# Edits to a nanobody against a PepSY domain-containing protein

The target was a PepSY domain-containing protein from Comamonadaceae.

Target sequence (possibly one domain of the protein): MKTLTASRLATAALLALGACSSAFAHGKVECPEHPKAEWRPHTELQQKLEKEGWVVRRMEKTPTCYEVYAKDPQGKRIEAFFDPKTFERVEER

Starting nanobody (numbered sequentially, not by an antibody scheme): EVQLVESGGGVVQPGGSLRLSCAASGFTFSGNFHYWYRQAAGIERELIASIFDEGNTNYVDSVKGRFTISRDNSENTMYLQMNSLRAEDTGLYYCATFDDSGDTFELVWGQGTLVTVSS

Computed backbone of the complex, before any changes:
Amino acid sequence: MKTLTASRLATAALLALGACSSAFAHGKVECPEHPKAEWRPHTELQQKLEKEGWVVRRMEKTPTCYEVYAKDPQGKRIEAFFDPKTFERVEER
Amino acid sequence: EVQLVESGGGVVQPGGSLRLSCAASGFTFSGNFHYWYRQAAGIERELIASIFDEGNTNYVDSVKGRFTISRDNSENTMYLQMNSLRAEDTGLYYCATFDDSGDTFELVWGQGTLVTVSS
């Protein structure tokens, strides 16, 4: 597939770019894309966080991230995003 | 429908023991995290113990060495063995599990069982 074709498809998806840039209440966080087969189970992330002292209240799968709602080890309520393959925390832009 | 029913609460003297049970229906315990929380008067519900499988348990410091979380997958039941009970352990005890059937993983709760530790 030519790069020019990809550019024209990207242009035709101008409205989709707006959706990708939408002002959701949580802000916009994109993790590195990984094939679904490379996603580690959310329970492994949850176990890691709980052993570090997090208290997880809720988790969500986004298209590219695990989103975690928790209290951190200091008891502060937080929302955090994690790469589903590496479990590295990804900050909001 | 996922349902959790706690039982085994009651009145006990300090130093005593109780065993709480959490019976599940509508799902199986294997492959998920399961929890015991407690709520004392005037405070938020707090996590006290978690289990994923036999080797993956965790406890808050205030119950370590006194409480043991376990499960029996053949009976679809989770347990909390509480030993060396103290007045501070008085409260409403809830079991909870994550519902991970979709893209949102939230806790499902039982109705609670009351534990009163008093002399």

All structures and binding effects were predicted by computer, and none was measured.

## Phe98→Ser and Asp103→Glu

The first mutant changed two residues in the binder's CDR3. Phe98 had rested on the target's Gln46, Val56 and Arg57, while Asp103 had lain against target Lys61, their backbones hydrogen-bonded. The double edit was predicted to compromise affinity severely. No reliable binding pose emerged. Losing a large ring seemed more disruptive than lengthening an acid, but the effects could not be separated. The starting design remained the running best.

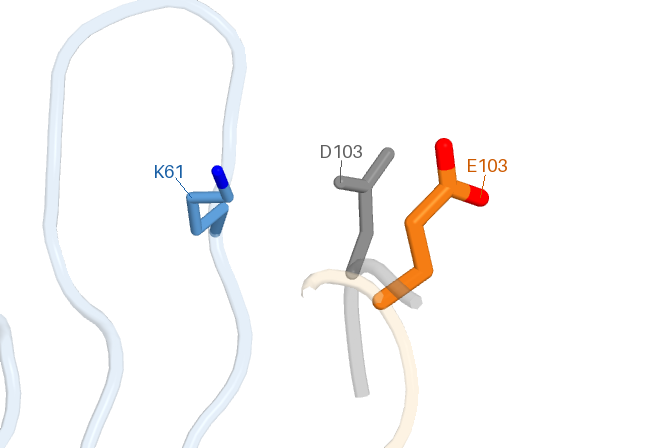
Asp103→Glu near target Lys61, overlaid on the earlier design's pose, with the old side chain gray, the new one orange and target residues blue. In every panel, a dashed line is a polar contact in that particular model; the text goes by what most predictions agree on, which may be fewer bonds.

## Tyr35→Trp and Gly102→Ala

Tyr35 in CDR1 had hydrogen-bonded to the target's Gln46 and Glu50 and leaned on the latter, whereas Gly102 in CDR3 had no lasting contact. After both edits, the binder was predicted to hold the target far more loosely than the running best did. It could not be placed with confidence, and the pair was dropped. Tryptophan is bulkier and lacks tyrosine's hydroxyl, though alanine might also have restricted the loop.

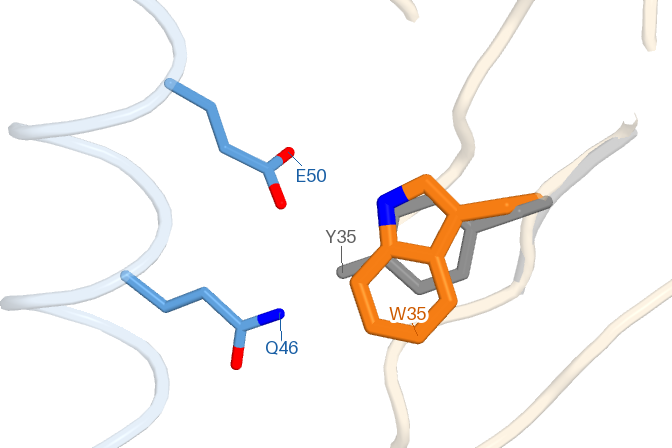
Tyr35→Trp near target Gln46 and Glu50, overlaid on the earlier design's pose.

## Thr104→Ile

Thr104 in CDR3 had sat against the target's Arg58 and Glu60. The isoleucine mutant had higher predicted affinity than the running best and took its place. Ile104 touched only Glu60, and binder Asp100 eased away from target His42, so the contacts did not explain the gain. Isoleucine may have helped by keeping threonine's strand-favoring branched shape while adding nonpolar surface.

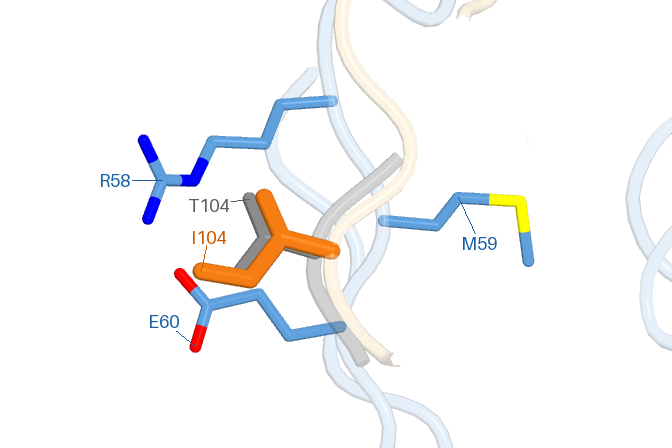
Thr104→Ile with target Arg58, Met59 and Glu60.

## Asp103→Tyr

Tyrosine replaced binder Asp103, the backbone partner and close neighbor of target Lys61. This mutant's computed affinity appeared lower than that of the running best. The backbone hydrogen bond survived, but the packing against Lys61 did not. The edit also removed a negative charge that may have complemented the lysine.

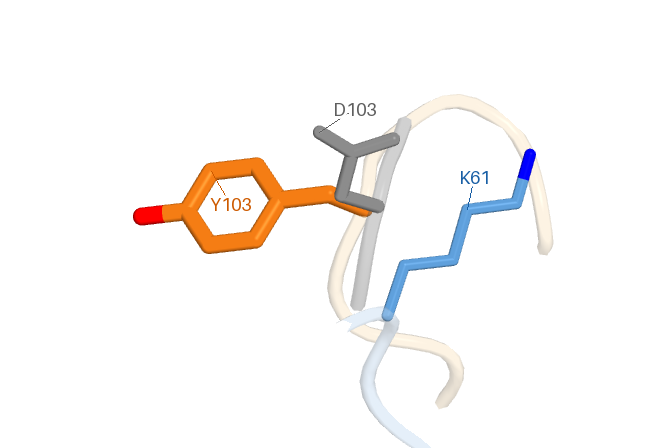
Asp103→Tyr beside target Lys61.

## Asp103→Trp

The same aspartate next to target Lys61 was changed to tryptophan. With this edit introduced, predicted affinity fell below that of the running best. Trp103 kept both the backbone bond and the packing, and binder Ser50 gained a hydrogen bond to target Glu50. Touching Lys61 was apparently not enough, which suggested that aspartate's charge or small size mattered.

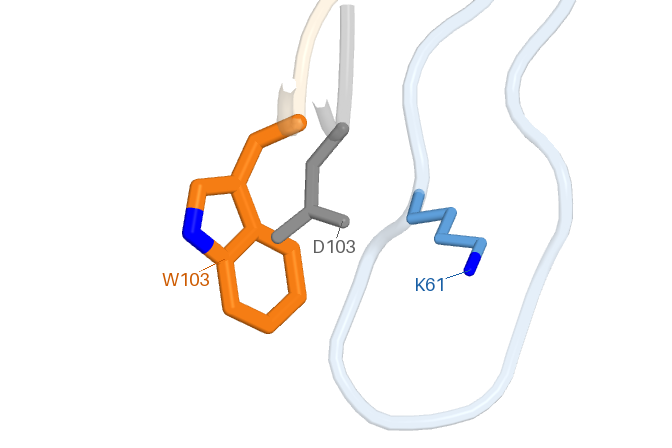
Asp103→Trp beside target Lys61.

## Phe98→Ile

Binder Phe98, which had bridged the target's helix at Gln46 and its strand at Val56 and Arg57, became isoleucine. The edit was predicted to compromise affinity relative to the running best. Ile98 only grazed Gln46, although binder Asp100 settled back against target His42. A shorter, branched side chain probably could not fill the ring's space, despite being hydrophobic.

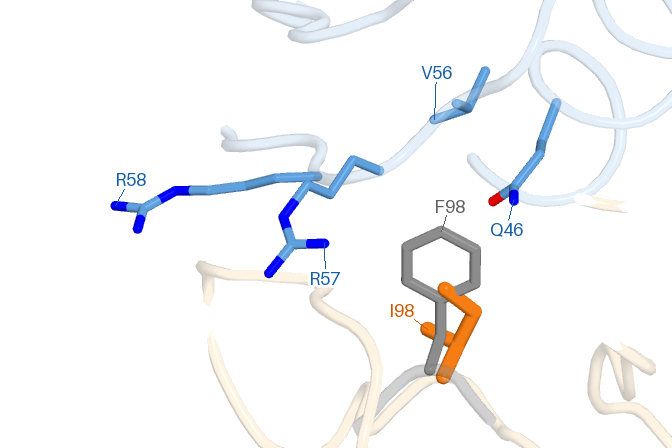
Phe98→Ile with target Gln46, Val56, Arg57 and Arg58.

## Asp103→Gln

A neutral amide replaced binder Asp103 at its contact with target Lys61. After this edit, the modelled binder held the target more loosely than the running best did. Gln103 retained only the backbone bond. Binder Asp100 regained contact with target His42, but binder Glu106 lost its salt bridge to target Arg58. Polarity alone seemed a poor substitute for the short acid.

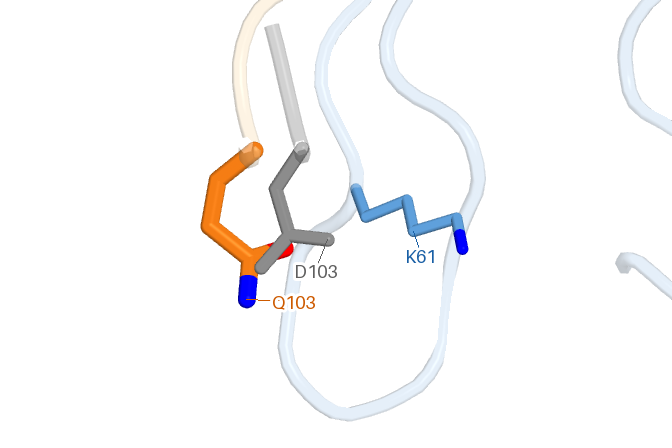
Asp103→Gln beside target Lys61.

## Ile104→Trp

Binder Ile104, which had rested on target Glu60, was enlarged to tryptophan. The mutant's predicted affinity was far lower than that of the running best, so isoleucine stayed. There was no dependable pose from which to read contacts. The bulky indole may have disturbed the stretch of CDR3 that paired with the target's strand.

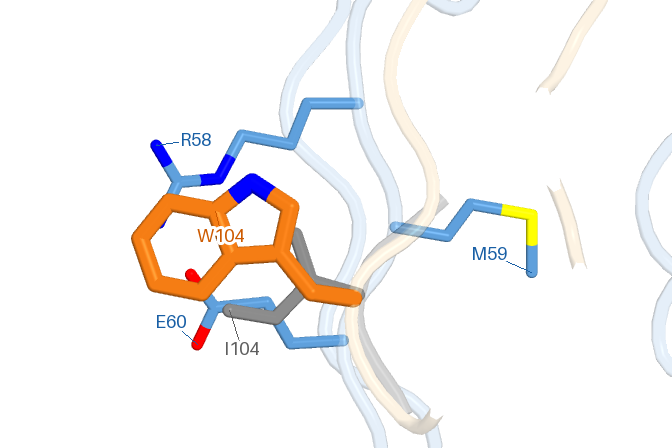
Ile104→Trp with target Arg58, Met59 and Glu60.

## Leu107→Trp

Leu107 in CDR3 had lain against target Arg57 and shared a backbone hydrogen bond with it. With tryptophan there, computed affinity appeared far below that of the running best. The complex had no convincing arrangement. Crowding at this end of the paired strands was one possible cause.

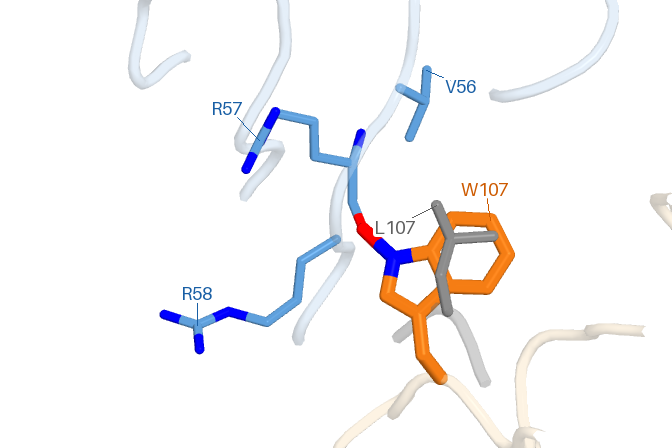
Leu107→Trp with target Val56, Arg57 and Arg58.

## Asn56→Ser

Asn56 in CDR2 had hydrogen-bonded to Gln47 on the target's helix. With serine introduced, predicted affinity rose sharply, and this mutant, which also carried Ile104, became the running best. Ser56 bonded to target Lys51 instead, while binder Phe52 left target Thr43 to lie against Gln47, Glu50 and Lys51. The smaller side chain probably let CDR2 settle more snugly along the helix, so some of the benefit may have come through its aromatic neighbor.

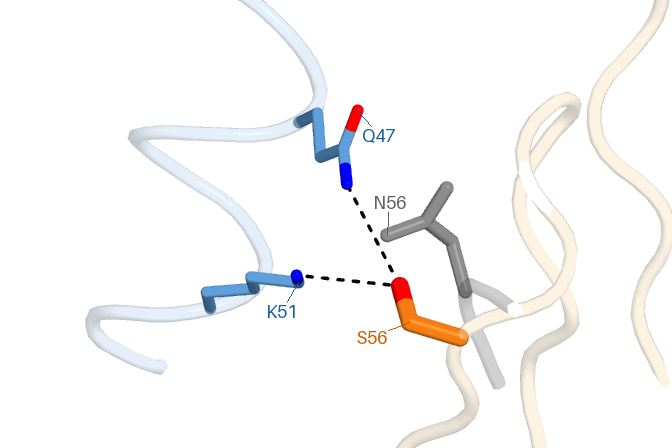
Asn56→Ser with target Gln47 and Lys51.

## Asp100→Thr

Asp100 in CDR3 had only brushed target His42 in the running best. Changing it to threonine was predicted to compromise affinity heavily. Thr100 made the same faint contact, leaving the loss unexplained. The aspartate may have supported the loop's shape or supplied a useful charge.

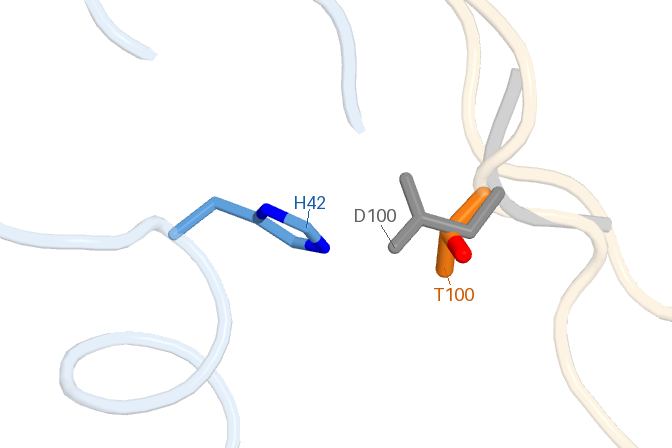
Asp100→Thr near target His42.

## Phe52→Tyr

This edit added a hydroxyl to Phe52 in CDR2, whose ring had covered the target's Gln47, Glu50 and Lys51. Afterward, the binder was expected to hold the target about as tightly as the running best did. Tyr52 kept those contacts and added a hydrogen bond to Glu50, which perhaps only repaid the cost of displacing water. Phenylalanine was retained.

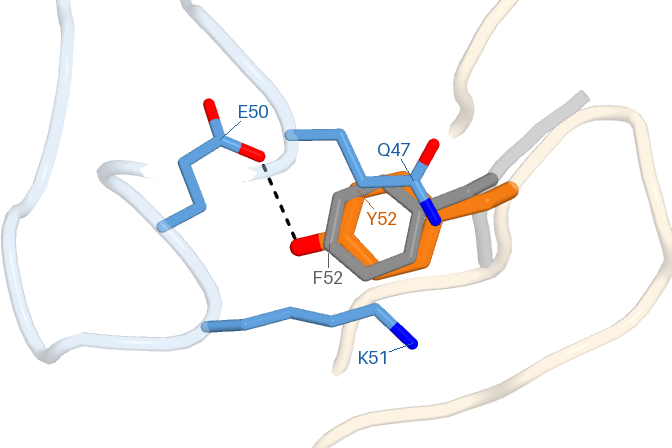
Phe52→Tyr with target Gln47, Glu50 and Lys51.

## Phe98→Asn

Asparagine replaced binder Phe98, removing the ring from the target's Gln46, Val56 and Arg57. The mutant had far lower predicted affinity than the running best. Asn98 scarcely reached target Thr43 and Gln46. Binder Leu107 lost its backbone bond and packing with target Arg57, and binder Asn58 lost its bond to the backbone of target Glu50, although binder Asp100 moved onto target His42. The ring therefore seemed to help seat other parts of the interface.

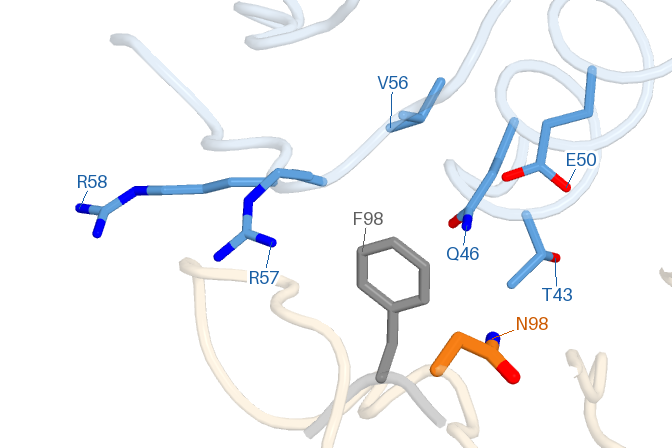
Phe98→Asn with target Thr43, Gln46, Glu50, Val56, Arg57 and Arg58.

## Phe98→His

Histidine put a different ring where binder Phe98 had met the target's Gln46, Val56 and Arg57. Computed affinity appeared far lower than that of the running best. No trustworthy pose was found. As histidine is smaller and more polar, the site seemed to need phenylalanine's size and nonpolar character as well as its flat shape.

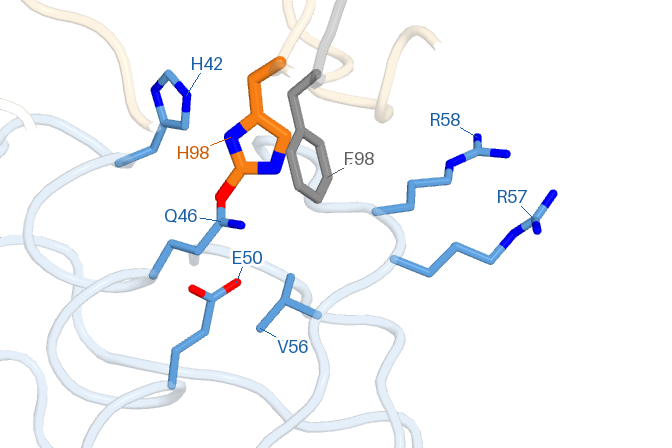
Phe98→His with target His42, Gln46, Glu50, Val56, Arg57 and Arg58.

## Asp53→Gln and Asp103→Trp

Asp53 in CDR2 had lightly touched target Gln47, and Asp103 in CDR3 had paired with and leaned on target Lys61. With both edits introduced, predicted affinity fell far below that of the running best. Gln53 skimmed target Thr43 and Gln47, Trp103 kept only its backbone bond, and binder Asn58 lost its bond to target Glu50. Asp103→Trp had been unfavorable alone and probably contributed, but the effect of Asp53→Gln was not isolated.

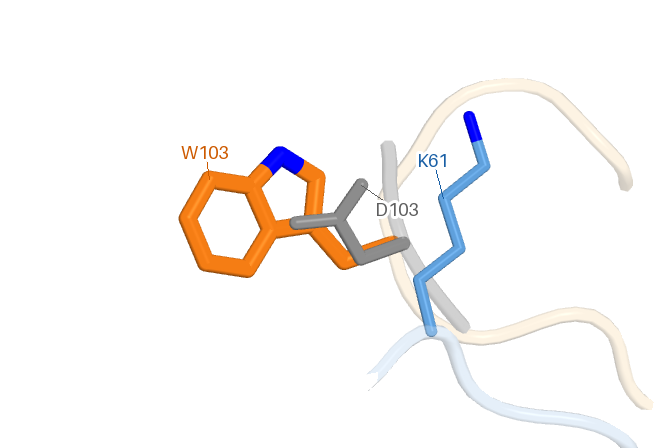
Asp103→Trp beside target Lys61.

## Asp103→His

Histidine took the place of binder Asp103 against target Lys61. After this edit, the binder was predicted to hold the target far more loosely than the running best did. His103 kept the backbone bond without the packing. Binder Glu106 lost its salt bridge to target Arg58, and binder Leu107 its backbone bond to target Arg57. New contacts from binder Phe98 to target Arg58 and binder Asp100 to target His42 evidently did not compensate. Removing the short acid may have loosened the strand pairing.

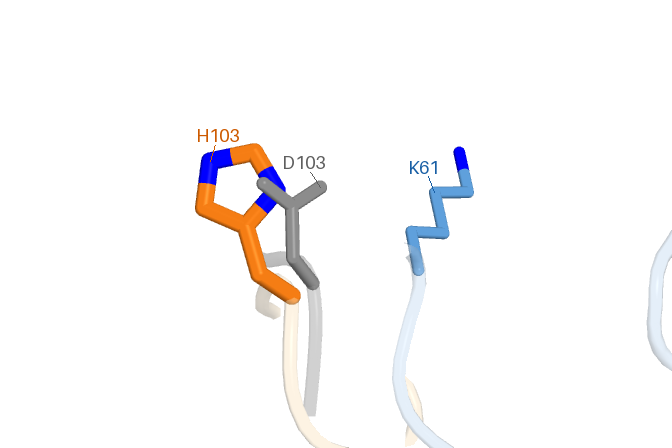
Asp103→His beside target Lys61.

## Asp100→Thr and Phe105→Gln

In CDR3, Asp100 had grazed target His42, while Phe105 had nestled among the target's His42, Met59 and Lys61, with a backbone bond to Met59. The two edits were predicted to compromise affinity greatly relative to the running best. Thr100 still only grazed His42. Gln105 kept the backbone bond and hydrogen-bonded to His42, now its only packing partner. Binder Asp103 lost its hold on Lys61, while binder Tyr37 and Phe98 gained contacts with target Val55 and Arg58, respectively. Losing the ring plausibly hurt, but Asp100→Thr had been very costly by itself.

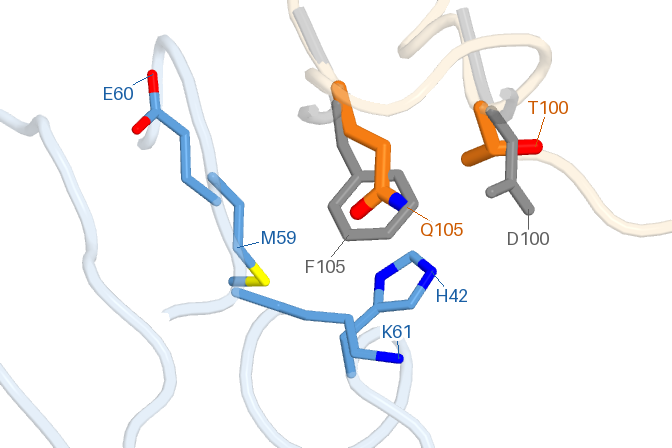
Phe105→Gln and Asp100→Thr with target His42, Met59, Glu60 and Lys61.

## Asn58→Leu and Ser101→Arg

Asn58 in CDR2 had hydrogen-bonded to the backbone of target Glu50, and Ser101 in CDR3 had made no persistent contact. The double mutant had higher predicted affinity than the running best, and both edits were kept. Leu58 gave up the hydrogen bond and lay against target Lys51, plausibly along the nonpolar part of its side chain. Arg101 found no stable partner. The contacts thus pointed toward leucine, but neither edit was tested alone.

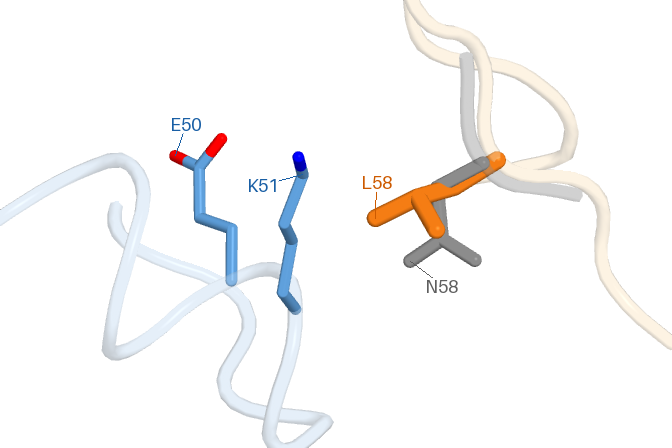
Asn58→Leu with target Glu50 and Lys51.

## The resulting design

The best design overall carried Asn56→Ser, Asn58→Leu, Ser101→Arg and Thr104→Ile. It was predicted to bind far better than the starting nanobody, with a confidently modelled interface.

Final sequence: EVQLVESGGGVVQPGGSLRLSCAASGFTFSGNFHYWYRQAAGIERELIASIFDEGSTLYVDSVKGRFTISRDNSENTMYLQMNSLRAEDTGLYYCATFDDRGDIFELVWGQGTLVTVSS

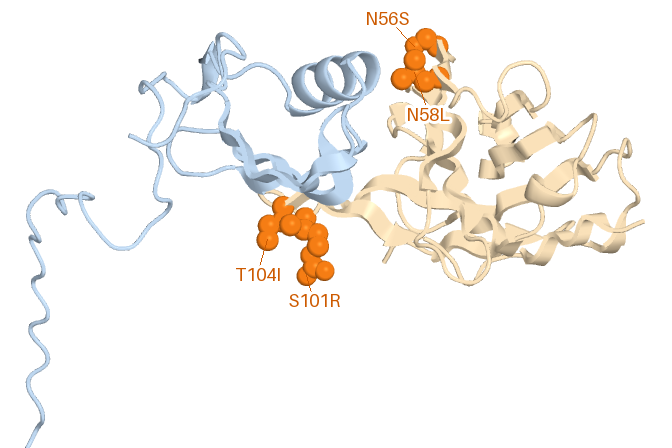
The whole final complex, with the target pale blue, the binder pale orange and side chains that differ from the start as orange spheres.

## What the predictions favored

The predictions favored a CDR3 laid along the target's strand, with backbone bonds from binder Asp103, Phe105 and Leu107 to target Lys61, Met59 and Arg57, respectively, and a salt bridge from binder Glu106 to target Arg58. Within that loop, they preferred a large nonpolar ring at 98, aspartate at 100 and 103, and a moderately sized, branched hydrophobic residue at 104. The ring at 105 probably mattered too, though it was never changed alone.

Against the target's helix, they favored either phenylalanine or tyrosine at binder position 52, a small polar serine at 56 and, less certainly, leucine at 58. Binder Phe33 and Tyr35 also engaged the helix, and binder Glu54 formed a salt bridge with target Lys51. In the framework, Glu44 paired with target Lys71 and Arg77, and Leu47 touched target Val55. None of these supporting residues was tested individually.

The changes to avoid, by these predictions, were smaller or more polar residues at binder position 98, removal of the acid at 100 or 103, and tryptophan at 104, 107 and possibly 35.